# Substitutions in a minibinder against a DUF4442 domain-containing protein

The target was a DUF4442 domain-containing protein from an Acidobacteriota bacterium.

Target sequence: MSWKDTLTVRTWALRNVFLLRFIKPRVSEVSDERCEIIIPLNWRTRRRDIHAMYLGAMCMGADVAGGLIAFRLVTAKKVPVSFVFKDIRGEFFKRAEDDVHFICEDGVRIQALLRRTLESGERQEETVNVIATVPSRLGAEPVARFELTLSVKKK

Starting binder sequence: SDKIGSITLRPEEDVDLIMSRAEREGKSLEEAIEELAEEGKIELNFTEDKPAAIAAMALLVEAYVAANS

Modelled complex:
Amino acid sequence: MSWKDTLTVRTWALRNVFLLRFIKPRVSEVSDERCEIIIPLNWRTRRRDIHAMYLGAMCMGADVAGGLIAFRLVTAKKVPVSFVFKDIRGEFFKRAEDDVHFICEDGVRIQALLRRTLESGERQEETVNVIATVPSRLGAEPVARFELTLSVKKK
Amino acid sequence: SDKIGSITLRPEEDVDLIMSRAEREGKSLEEAIEELAEEGKIELNFTEDKPAAIAAMALLVEAYVAANS
């Protein structure tokens, strides 16, 4: 678990998207290539009617996992770009009945996206993939899969 | 293998549609989302847990607005 990266995400969330701070995401790992975010299943993130994670909380976890690599690269290297997700598409296969891990392994594609944005001077887009798993119950089996369109432009 | 459902939000296309429907008709975001999904104007595919999926879409709309304010 990365305490520095967890604190960074939670502090940013407090200043910019309070609801994300409320669900208290943890950063298990983040590098230039991979990101793993954990959202615990508890009273903040569970559905009221069943013991499963709220679908909205799952979407927010995917958003963080899909965006943190880019955020880290841009912040660390002071890259003069801004980015947004143009869309989020989620497929849900099983209810998430314990803590959920959101995994993005598209760092190389994100790095290429940043590079070509700076080179072209034009807005560029790329698909970012996130898999949600519940390791305590289902191991590596996905409970959901997300595709997000990351859109980047030069400042 | 079997999907419970799917959700898609296209902020540039869907947020204005949802917000406009809710405001024009004096409805909640959830009511607007449900109606637009039934009309096929937004993509939200759940046979069970439909209220939870509607609430998730409403959350995504709010998060998009907050992130772009």
């Amino acid at each position: 678990m990365s305490w520095k990266d967890t604190l960074t995400v939670r502090t940013w969330a407090l200043r910019n998207v309070f609801l994300l701070r409320f669900i208290k995401p943890r950063v298990s790992e983040v590098s230039d290539e991979r990101c793993e975010i954990i959202i615990p299943l508890n009273w903040r993130t569970r559905r009221r009617d069943i013991h499963a994670m709220y679908l909205g909380a799952m979407c927010m976890g995917a958003d963080v996992a899909g965006g943190l690599i880019a955020f880290r690269l841009v912040t660390a290297k002071k890259v003069p770009v801004s980015f947004v997700f143009k869309d989020i598409r989620g497929e849900f296969f099983k209810r998430a009945e314990d803590d959920v891990h959101f995994i993005c392994e598209d760092g190389v594609r994100i790095q290429a996206l940043l590079r070509r944005t700076l080179e072209s001077g034009e807005r560029q887009e790329e698909t970012v993939n996130v898999i949600a798993t519940v390791p305590s119950r289902l191991g590596a089996e996905p409970v959901a899969r997300f595709e997000l369109t990351l859109s980047v432009k030069k400042k | 293998s079997d999907k419970i459902g799917s959700i898609t939000l296209r902020p540039e296309e869907d947020v204005d549609l949802i917000m406009s429907r809710a405001e024009r008709e004096g409805k909640s975001l959830e009511e607007a989302i449900e109606e637009l999904a039934e009309e096929g104007k937004i993509e939200l595919n759940f046979t069970e847990d439909k209220p939870a999926a509607i609430a998730a879409m409403a959350l995504l709309v709010e998060a998009y607005v907050a992130a772009n304010s």

All structures and effects on binding described here were computed, and none was measured in a laboratory.

## Phenylalanine in place of Leu9

Once phenylalanine stood in place of the binder's Leu9, predicted affinity was much higher. Position 9 lay in the binder's first strand, which paired with a target strand, and both residues made the same backbone hydrogen bond to target Ile88. Elsewhere, binder Ala55 gained packing and a backbone hydrogen bond with target Tyr54, while binder Pro11 lost its contact with target Lys86.

The ring made no new target contact of its own, so its benefit may have been indirect, perhaps through better support of the strand within the binder. This variant became the template, the design on which further substitutions were made and against which they were judged.

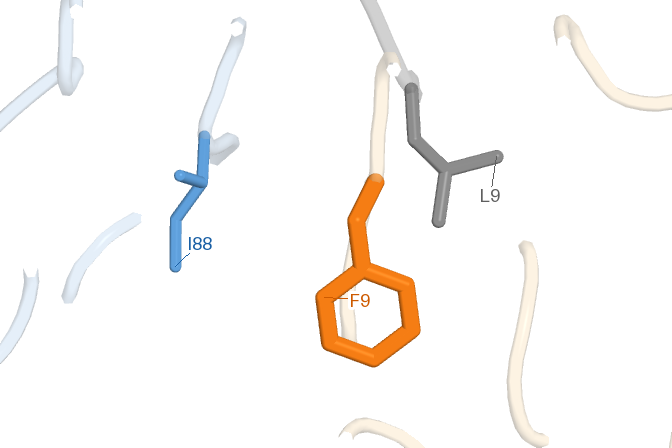
Phenylalanine in place of binder Leu9 beside target Ile88, with the old side chain gray, the new one orange and target residues blue. Only one of the repeated predictions is pictured each time, with dashes for its possible hydrogen bonds; the text follows the consensus of the predictions, so the two can differ.

## Phenylalanine in place of Asp2

Introducing phenylalanine in place of Asp2 sharply lowered predicted binding. The aspartate, in the loop at the binder's N-terminus, had only grazed target Phe93, and the new ring found no lasting partner. Binder Phe9 gained packing on target Ile88, and binder Ala56 a backbone hydrogen bond to target Tyr54, so the contacts did not explain the decline. Leaving a hydrophobic ring without a surface to cover may have been costly. The template kept Asp2.

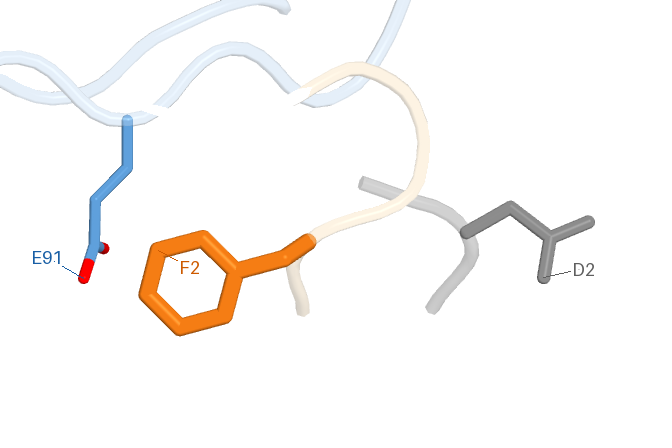
Phenylalanine in place of binder Asp2 near target Glu91, with the old binder laid onto the new pose.

## Aspartate in place of Ala52

Computationally, the binder carrying aspartate in place of Ala52 bound far more favorably than the template. The alanine, in the binder's third helix, had made only glancing contact with target Arg47 and Leu55. Aspartate packed against target Arg47, Tyr54 and Leu55, formed a salt bridge with Arg47 and hydrogen-bonded to the backbone of Leu55. Binder Glu48 also gained a salt bridge with target Arg95, although binder Ala55 and Leu59 lost their contacts with target Tyr54.

A short carboxylate can pair with a positive side chain while accepting a hydrogen bond from a backbone amide, and this double role probably accounted for the gain. The variant, carrying both Phe9 and Asp52, became the new template.

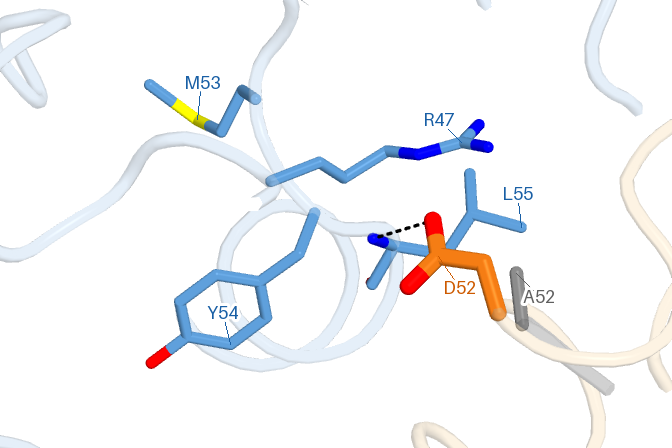
Aspartate in place of binder Ala52, with target Arg47, Met53, Tyr54 and Leu55.

## Methionine in place of Leu60

For methionine in place of Leu60, the computed binding outlook was neutral. Both side chains packed against target Cys59 from the binder's third helix. The two are hydrophobic and similar in volume, and the site apparently accepted either the branched or the more flexible shape. With no clear gain, leucine stayed.

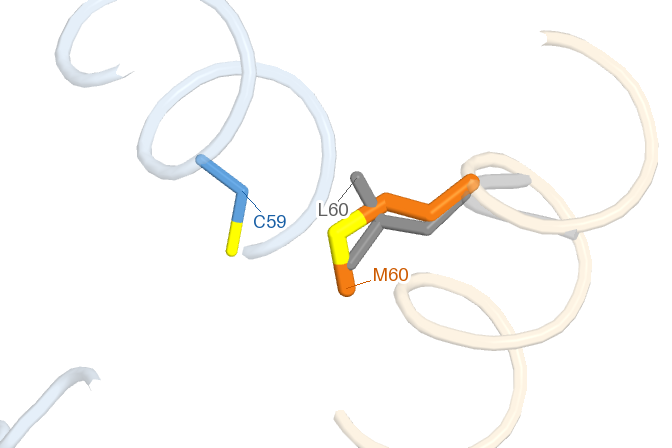
Methionine in place of binder Leu60, next to target Cys59.

## Leucine in place of Phe9

With leucine back in place of Phe9, the binder's predicted affinity fell. The backbone hydrogen bond to target Ile88 remained, but the neighboring binder Thr8 no longer packed on target Arg89. This reversal suggested that phenylalanine still contributed when Asp52 was present, possibly by holding the strand in a better position. The template retained Phe9.

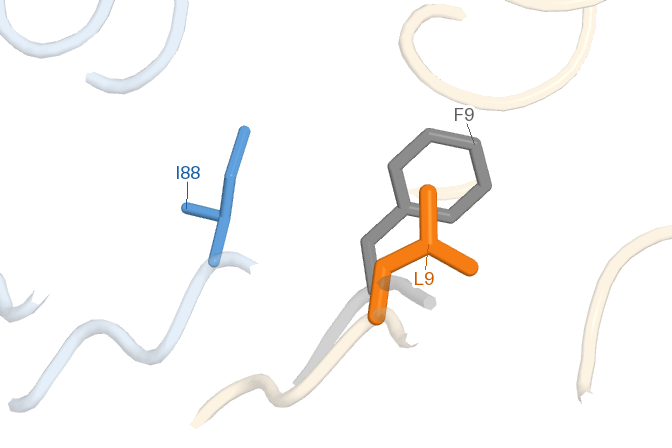
Leucine in place of binder Phe9, next to target Ile88.

## Tyrosine in place of Arg10

Once tyrosine stood in place of Arg10, modelled affinity was essentially unchanged. This residue sat in the loop just after the binder's first strand, and either side chain packed on target Asp87. An arginine beside an aspartate might suggest an important charge pair, but the contact here was packing rather than a salt bridge, and a neutral ring seemed to serve equally well. Arg10 was kept.

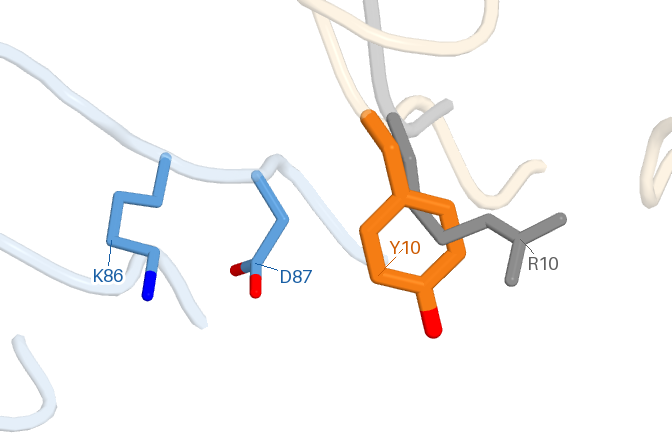
Tyrosine in place of binder Arg10, with target Lys86 and Asp87.

## Valine in place of Ala67

Introducing valine in place of Ala67 left predicted binding about where it was. Near the end of the binder's third helix, alanine had no consistent contact with the target, while valine just brushed target Trp12, Asn16 and Val17. Such light contact probably buried too little surface to matter, and the substitution was not carried forward.

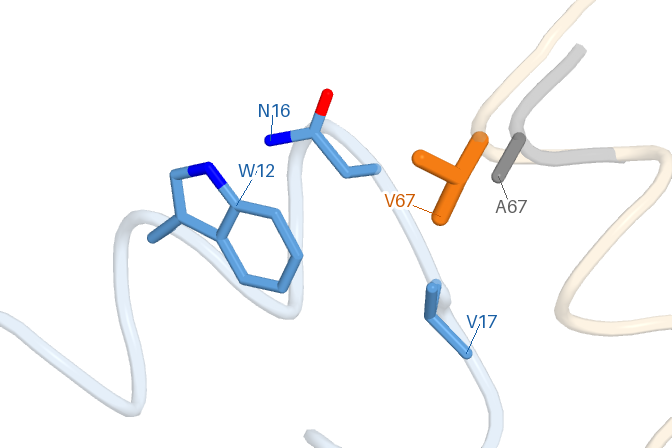
Valine in place of binder Ala67, with target Trp12, Asn16 and Val17.

## Isoleucine in place of Phe9

In the computation, the binder carrying isoleucine in place of Phe9 bound much less favorably than the template. Isoleucine preserved the backbone hydrogen bond to target Ile88 and even added packing against that residue, so the target contacts gave no reason for the loss. Although β-branched residues generally suit strands, this position may have needed the size or flat shape of a ring. Phe9 remained.

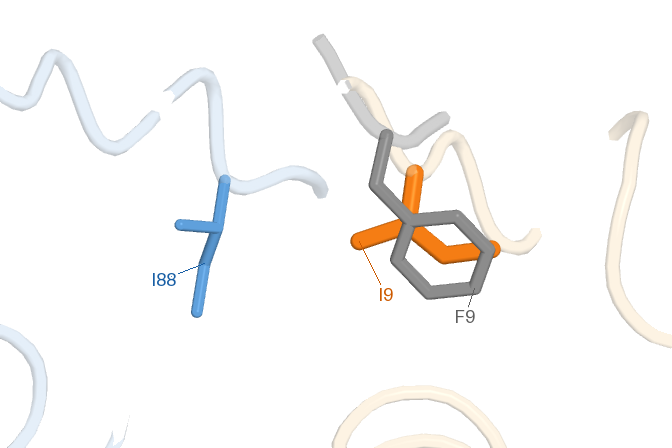
Isoleucine in place of binder Phe9, beside target Ile88.

## Asparagine in place of Asp49

The predicted effect of asparagine in place of the binder's Asp49 was negative. From the loop before the third helix, aspartate had formed salt bridges with both target Arg47 and Arg95. Asparagine made only a hydrogen bond to Arg47, and binder Asp52 lost its own salt bridge to that arginine. Because an amide has nearly the shape of a carboxylate but no charge, the comparison pointed to charge as the important property. The template kept Asp49.

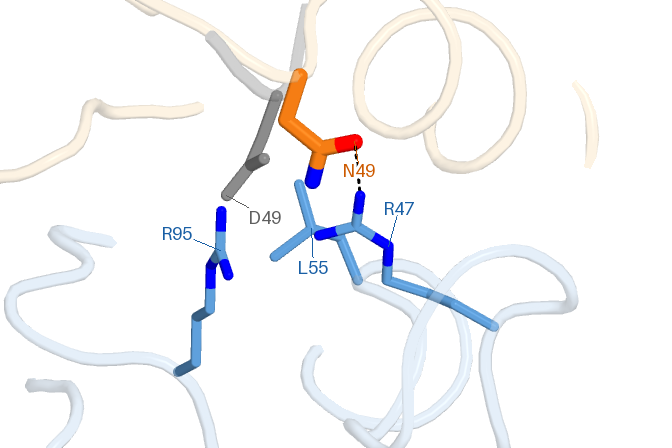
Asparagine in place of binder Asp49, with target Arg47, Leu55 and Arg95.

## Histidine in place of Ala56

When the binder was given histidine in place of Ala56, its computed affinity fell steeply. Alanine had packed on target Leu55 from the third helix, and histidine reached both target Leu55 and Gly56. Binder Asp49 gained packing on target Arg47, but binder Asp52 lost its packing on target Leu55, and binder Leu60 lost target Cys59.

Those two losses lay one helical turn to either side of the substitution, which suggested that the bulky ring had wedged the helix away from the target. Ala56 stayed.

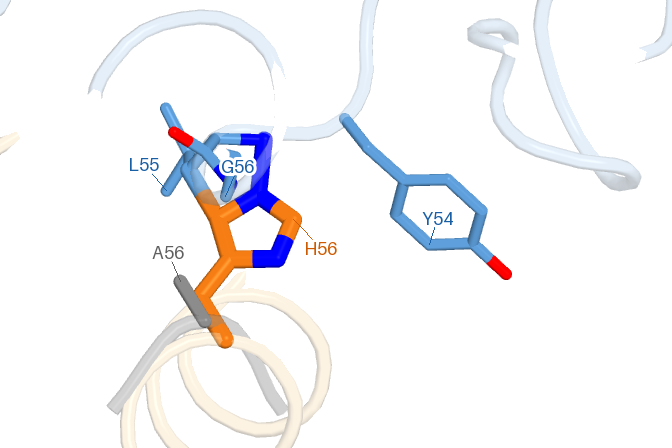
Histidine in place of binder Ala56, with target Tyr54, Leu55 and Gly56.

## Valine in place of Phe9

With valine in place of Phe9, predicted affinity was much lower. Like isoleucine, valine kept the backbone hydrogen bond to target Ile88 and added packing on it. All three aliphatic residues tried here therefore trailed phenylalanine, the two β-branched ones by a wide margin. Touching Ile88 was evidently not enough, and the preference may have reflected packing within the binder itself. The template was unchanged.

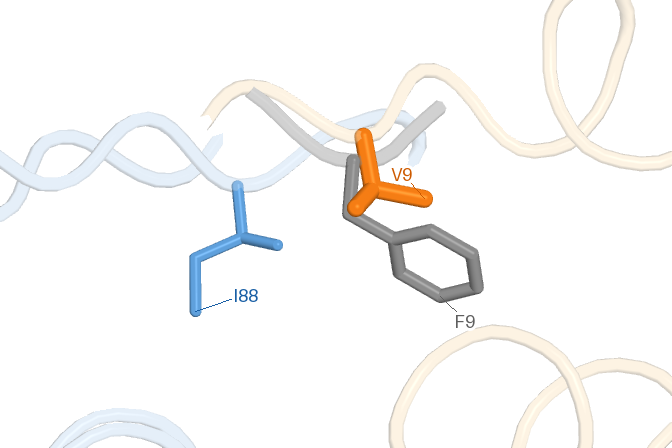
Valine in place of binder Phe9, beside target Ile88.

## Tyrosine in place of Asp52

Introducing tyrosine in place of Asp52 reduced modelled binding. Tyrosine still packed on target Arg47 and made a hydrogen bond to the target's own Asp49, while binder Leu59 regained contact with target Tyr54. However, position 52 lost the salt bridge, the hydrogen bond to the backbone of target Leu55, and its packing on target Tyr54 and Leu55. The new contacts apparently could not replace those of the carboxylate, and Asp52 was retained.

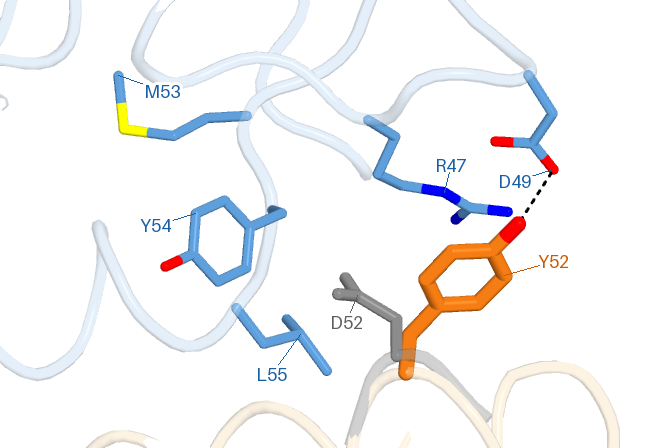
Tyrosine in place of binder Asp52, with target Arg47, Asp49, Met53, Tyr54 and Leu55.

## Serine in place of Asp49

Computationally, the binder carrying serine in place of Asp49 bound less well than the template. A hydrogen bond to target Arg47 replaced the salt bridges with target Arg47 and Arg95, as it had with asparagine. This time the salt bridge from binder Asp52 survived, which strengthened the inference that the charge at binder position 49 mattered in its own right. The aspartate stayed.

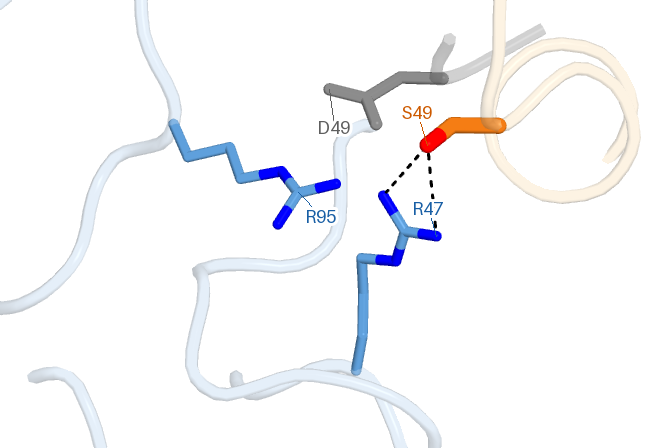
Serine in place of binder Asp49, with target Arg47 and Arg95.

## Tryptophan in place of Asp52

For tryptophan in place of Asp52, the computed outlook was unfavorable. The indole packed on target Arg47, Asp49 and Tyr54, and binder Ala55 recovered its packing and backbone hydrogen bond with target Tyr54. Against this, the salt bridge to target Arg47 and the contacts with target Leu55 disappeared, as did the salt bridge between binder Glu48 and target Arg95. As with tyrosine, a broad aromatic surface seemed an incomplete substitute for well-placed charge, and the template kept Asp52.

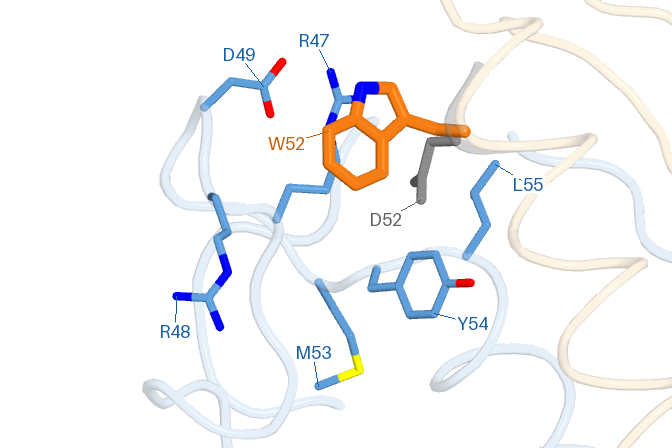
Tryptophan in place of binder Asp52, with target Arg47, Arg48, Asp49, Met53, Tyr54 and Leu55.

## Isoleucine in place of Gly5

With isoleucine in place of Gly5, the binder's predicted affinity declined. This residue of the first strand kept its backbone hydrogen bond to target Phe92, and the new side chain packed on target Leu55 and Phe92. At the same time, binder Phe46 lost both of those partners, and binder Ile4 stopped packing on Phe92. Glycine had probably left room for Phe46 to reach this hydrophobic patch, so adding a side chain displaced useful contacts. Gly5 was kept.

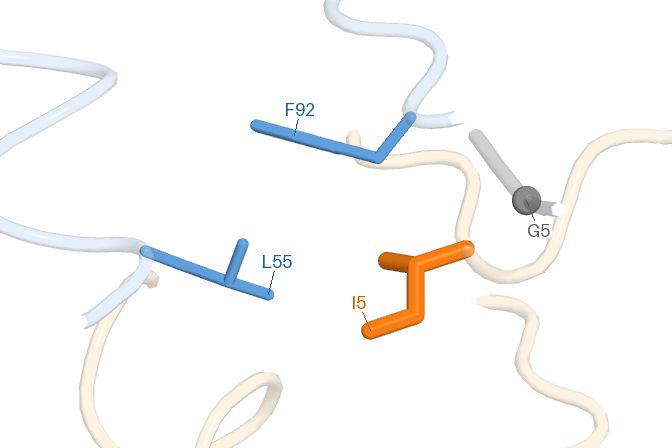
Isoleucine in place of binder Gly5, with target Leu55 and Phe92.

## Leucine in place of Asp52

Once leucine stood in place of Asp52, computed affinity was far lower. Of the aspartate's contacts, only packing on target Arg47 remained, and binder Glu48 lost its salt bridge with target Arg95. Leucine resembles aspartate in outline, but its side chain can neither pair with a charge nor accept a hydrogen bond. It also lacked the additional contacts made by tyrosine and tryptophan, which may explain its larger penalty. Asp52 remained.

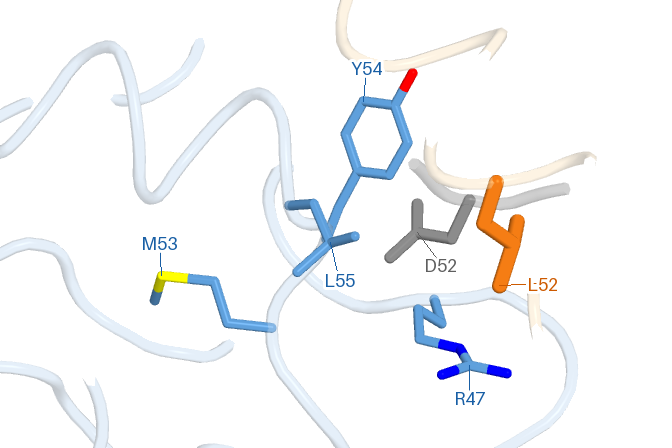
Leucine in place of binder Asp52, with target Arg47, Met53, Tyr54 and Leu55.

## Tryptophan in place of Asp49

Introducing tryptophan in place of the binder's Asp49 greatly weakened predicted binding. The ring packed on target Leu55 and Arg95, but both salt bridges were gone. Asparagine and serine had at least preserved a hydrogen bond to target Arg47, and losing that too, while adding bulk, plausibly made this substitution more costly. It was not adopted.

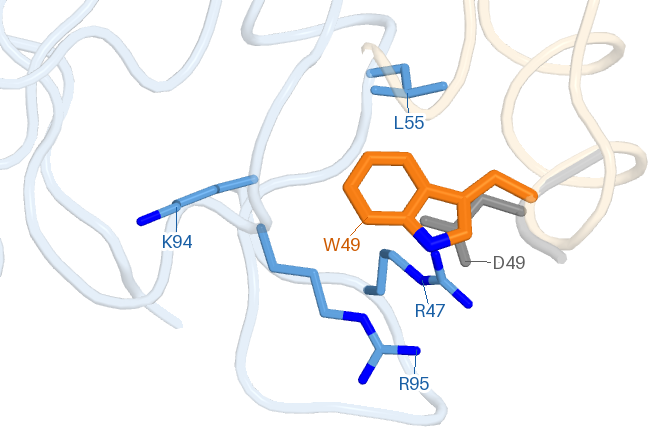
Tryptophan in place of binder Asp49, with target Arg47, Leu55, Lys94 and Arg95.

## Isoleucine in place of Ala56

In the computation, the binder carrying isoleucine in place of Ala56 fared far worse than the template. Alanine had rested against target Leu55, but the variant could not be placed reliably on the target, so its contacts were uncertain. Together with histidine, the result suggested a space too tight for a large side chain, whether polar or hydrophobic. The template kept Ala56.

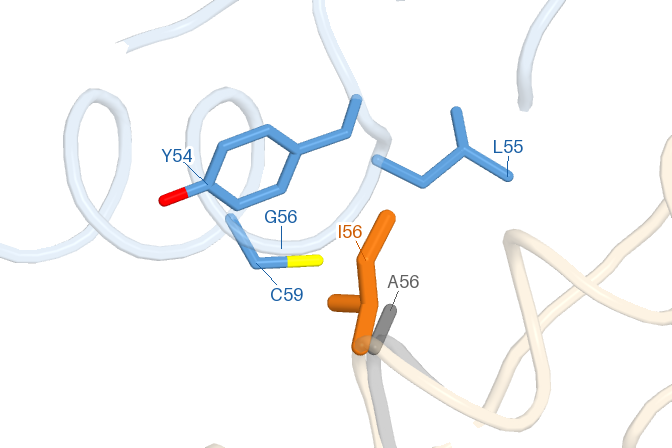
Isoleucine in place of binder Ala56, with the variant laid onto the template's pose beside target Tyr54, Leu55, Gly56 and Cys59.

## The resulting design

The best design overall carried phenylalanine in place of Leu9 and aspartate in place of Ala52. It was predicted to bind far better than the starting binder, and its interface was modelled with confidence.

Final binder sequence: SDKIGSITFRPEEDVDLIMSRAEREGKSLEEAIEELAEEGKIELNFTEDKPDAIAAMALLVEAYVAANS

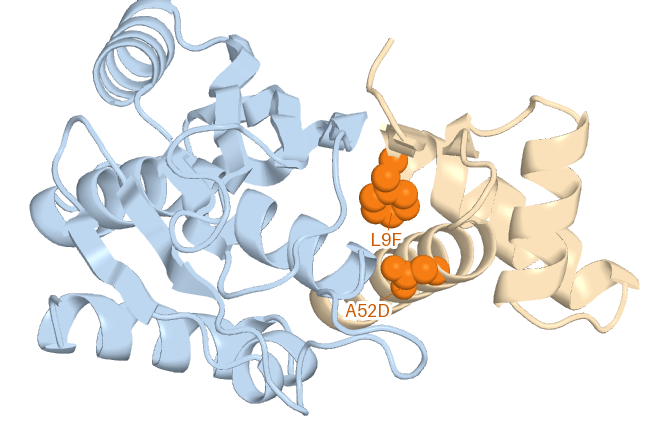
The whole final complex, with the target pale blue, the binder pale orange and the side chains that differ from the start as orange spheres.

## What the predictions favored for this target

The modelled interface rested on strand pairing, with binder Ile4, Gly5, Ile7 and Phe9 making backbone hydrogen bonds to target Phe92, Gly90 and Ile88. The predictions favored phenylalanine at binder position 9 over aliphatic residues, especially β-branched ones. At position 5 they favored glycine, which appeared to leave room for binder Phe46 against target Leu55 and Phe92.

Target Arg47 and Arg95 called for negative charge, supplied by binder Asp49 and Asp52 with support from Glu48. Asp52 also hydrogen-bonded to the backbone of target Leu55. Every uncharged alternative tried at positions 49 and 52 was predicted to bind less well.

Along the binder's third helix, the predictions favored a small residue at position 56 and accepted leucine or methionine at position 60 against target Cys59, while binder Leu59 covered target Leu19 and Met60. Binder positions 10 and 67 each tolerated the one substitution tried. The changes to avoid were removing either of the aspartates at 49 and 52, crowding positions 5 and 56, and placing a hydrophobic ring without a partner at position 2.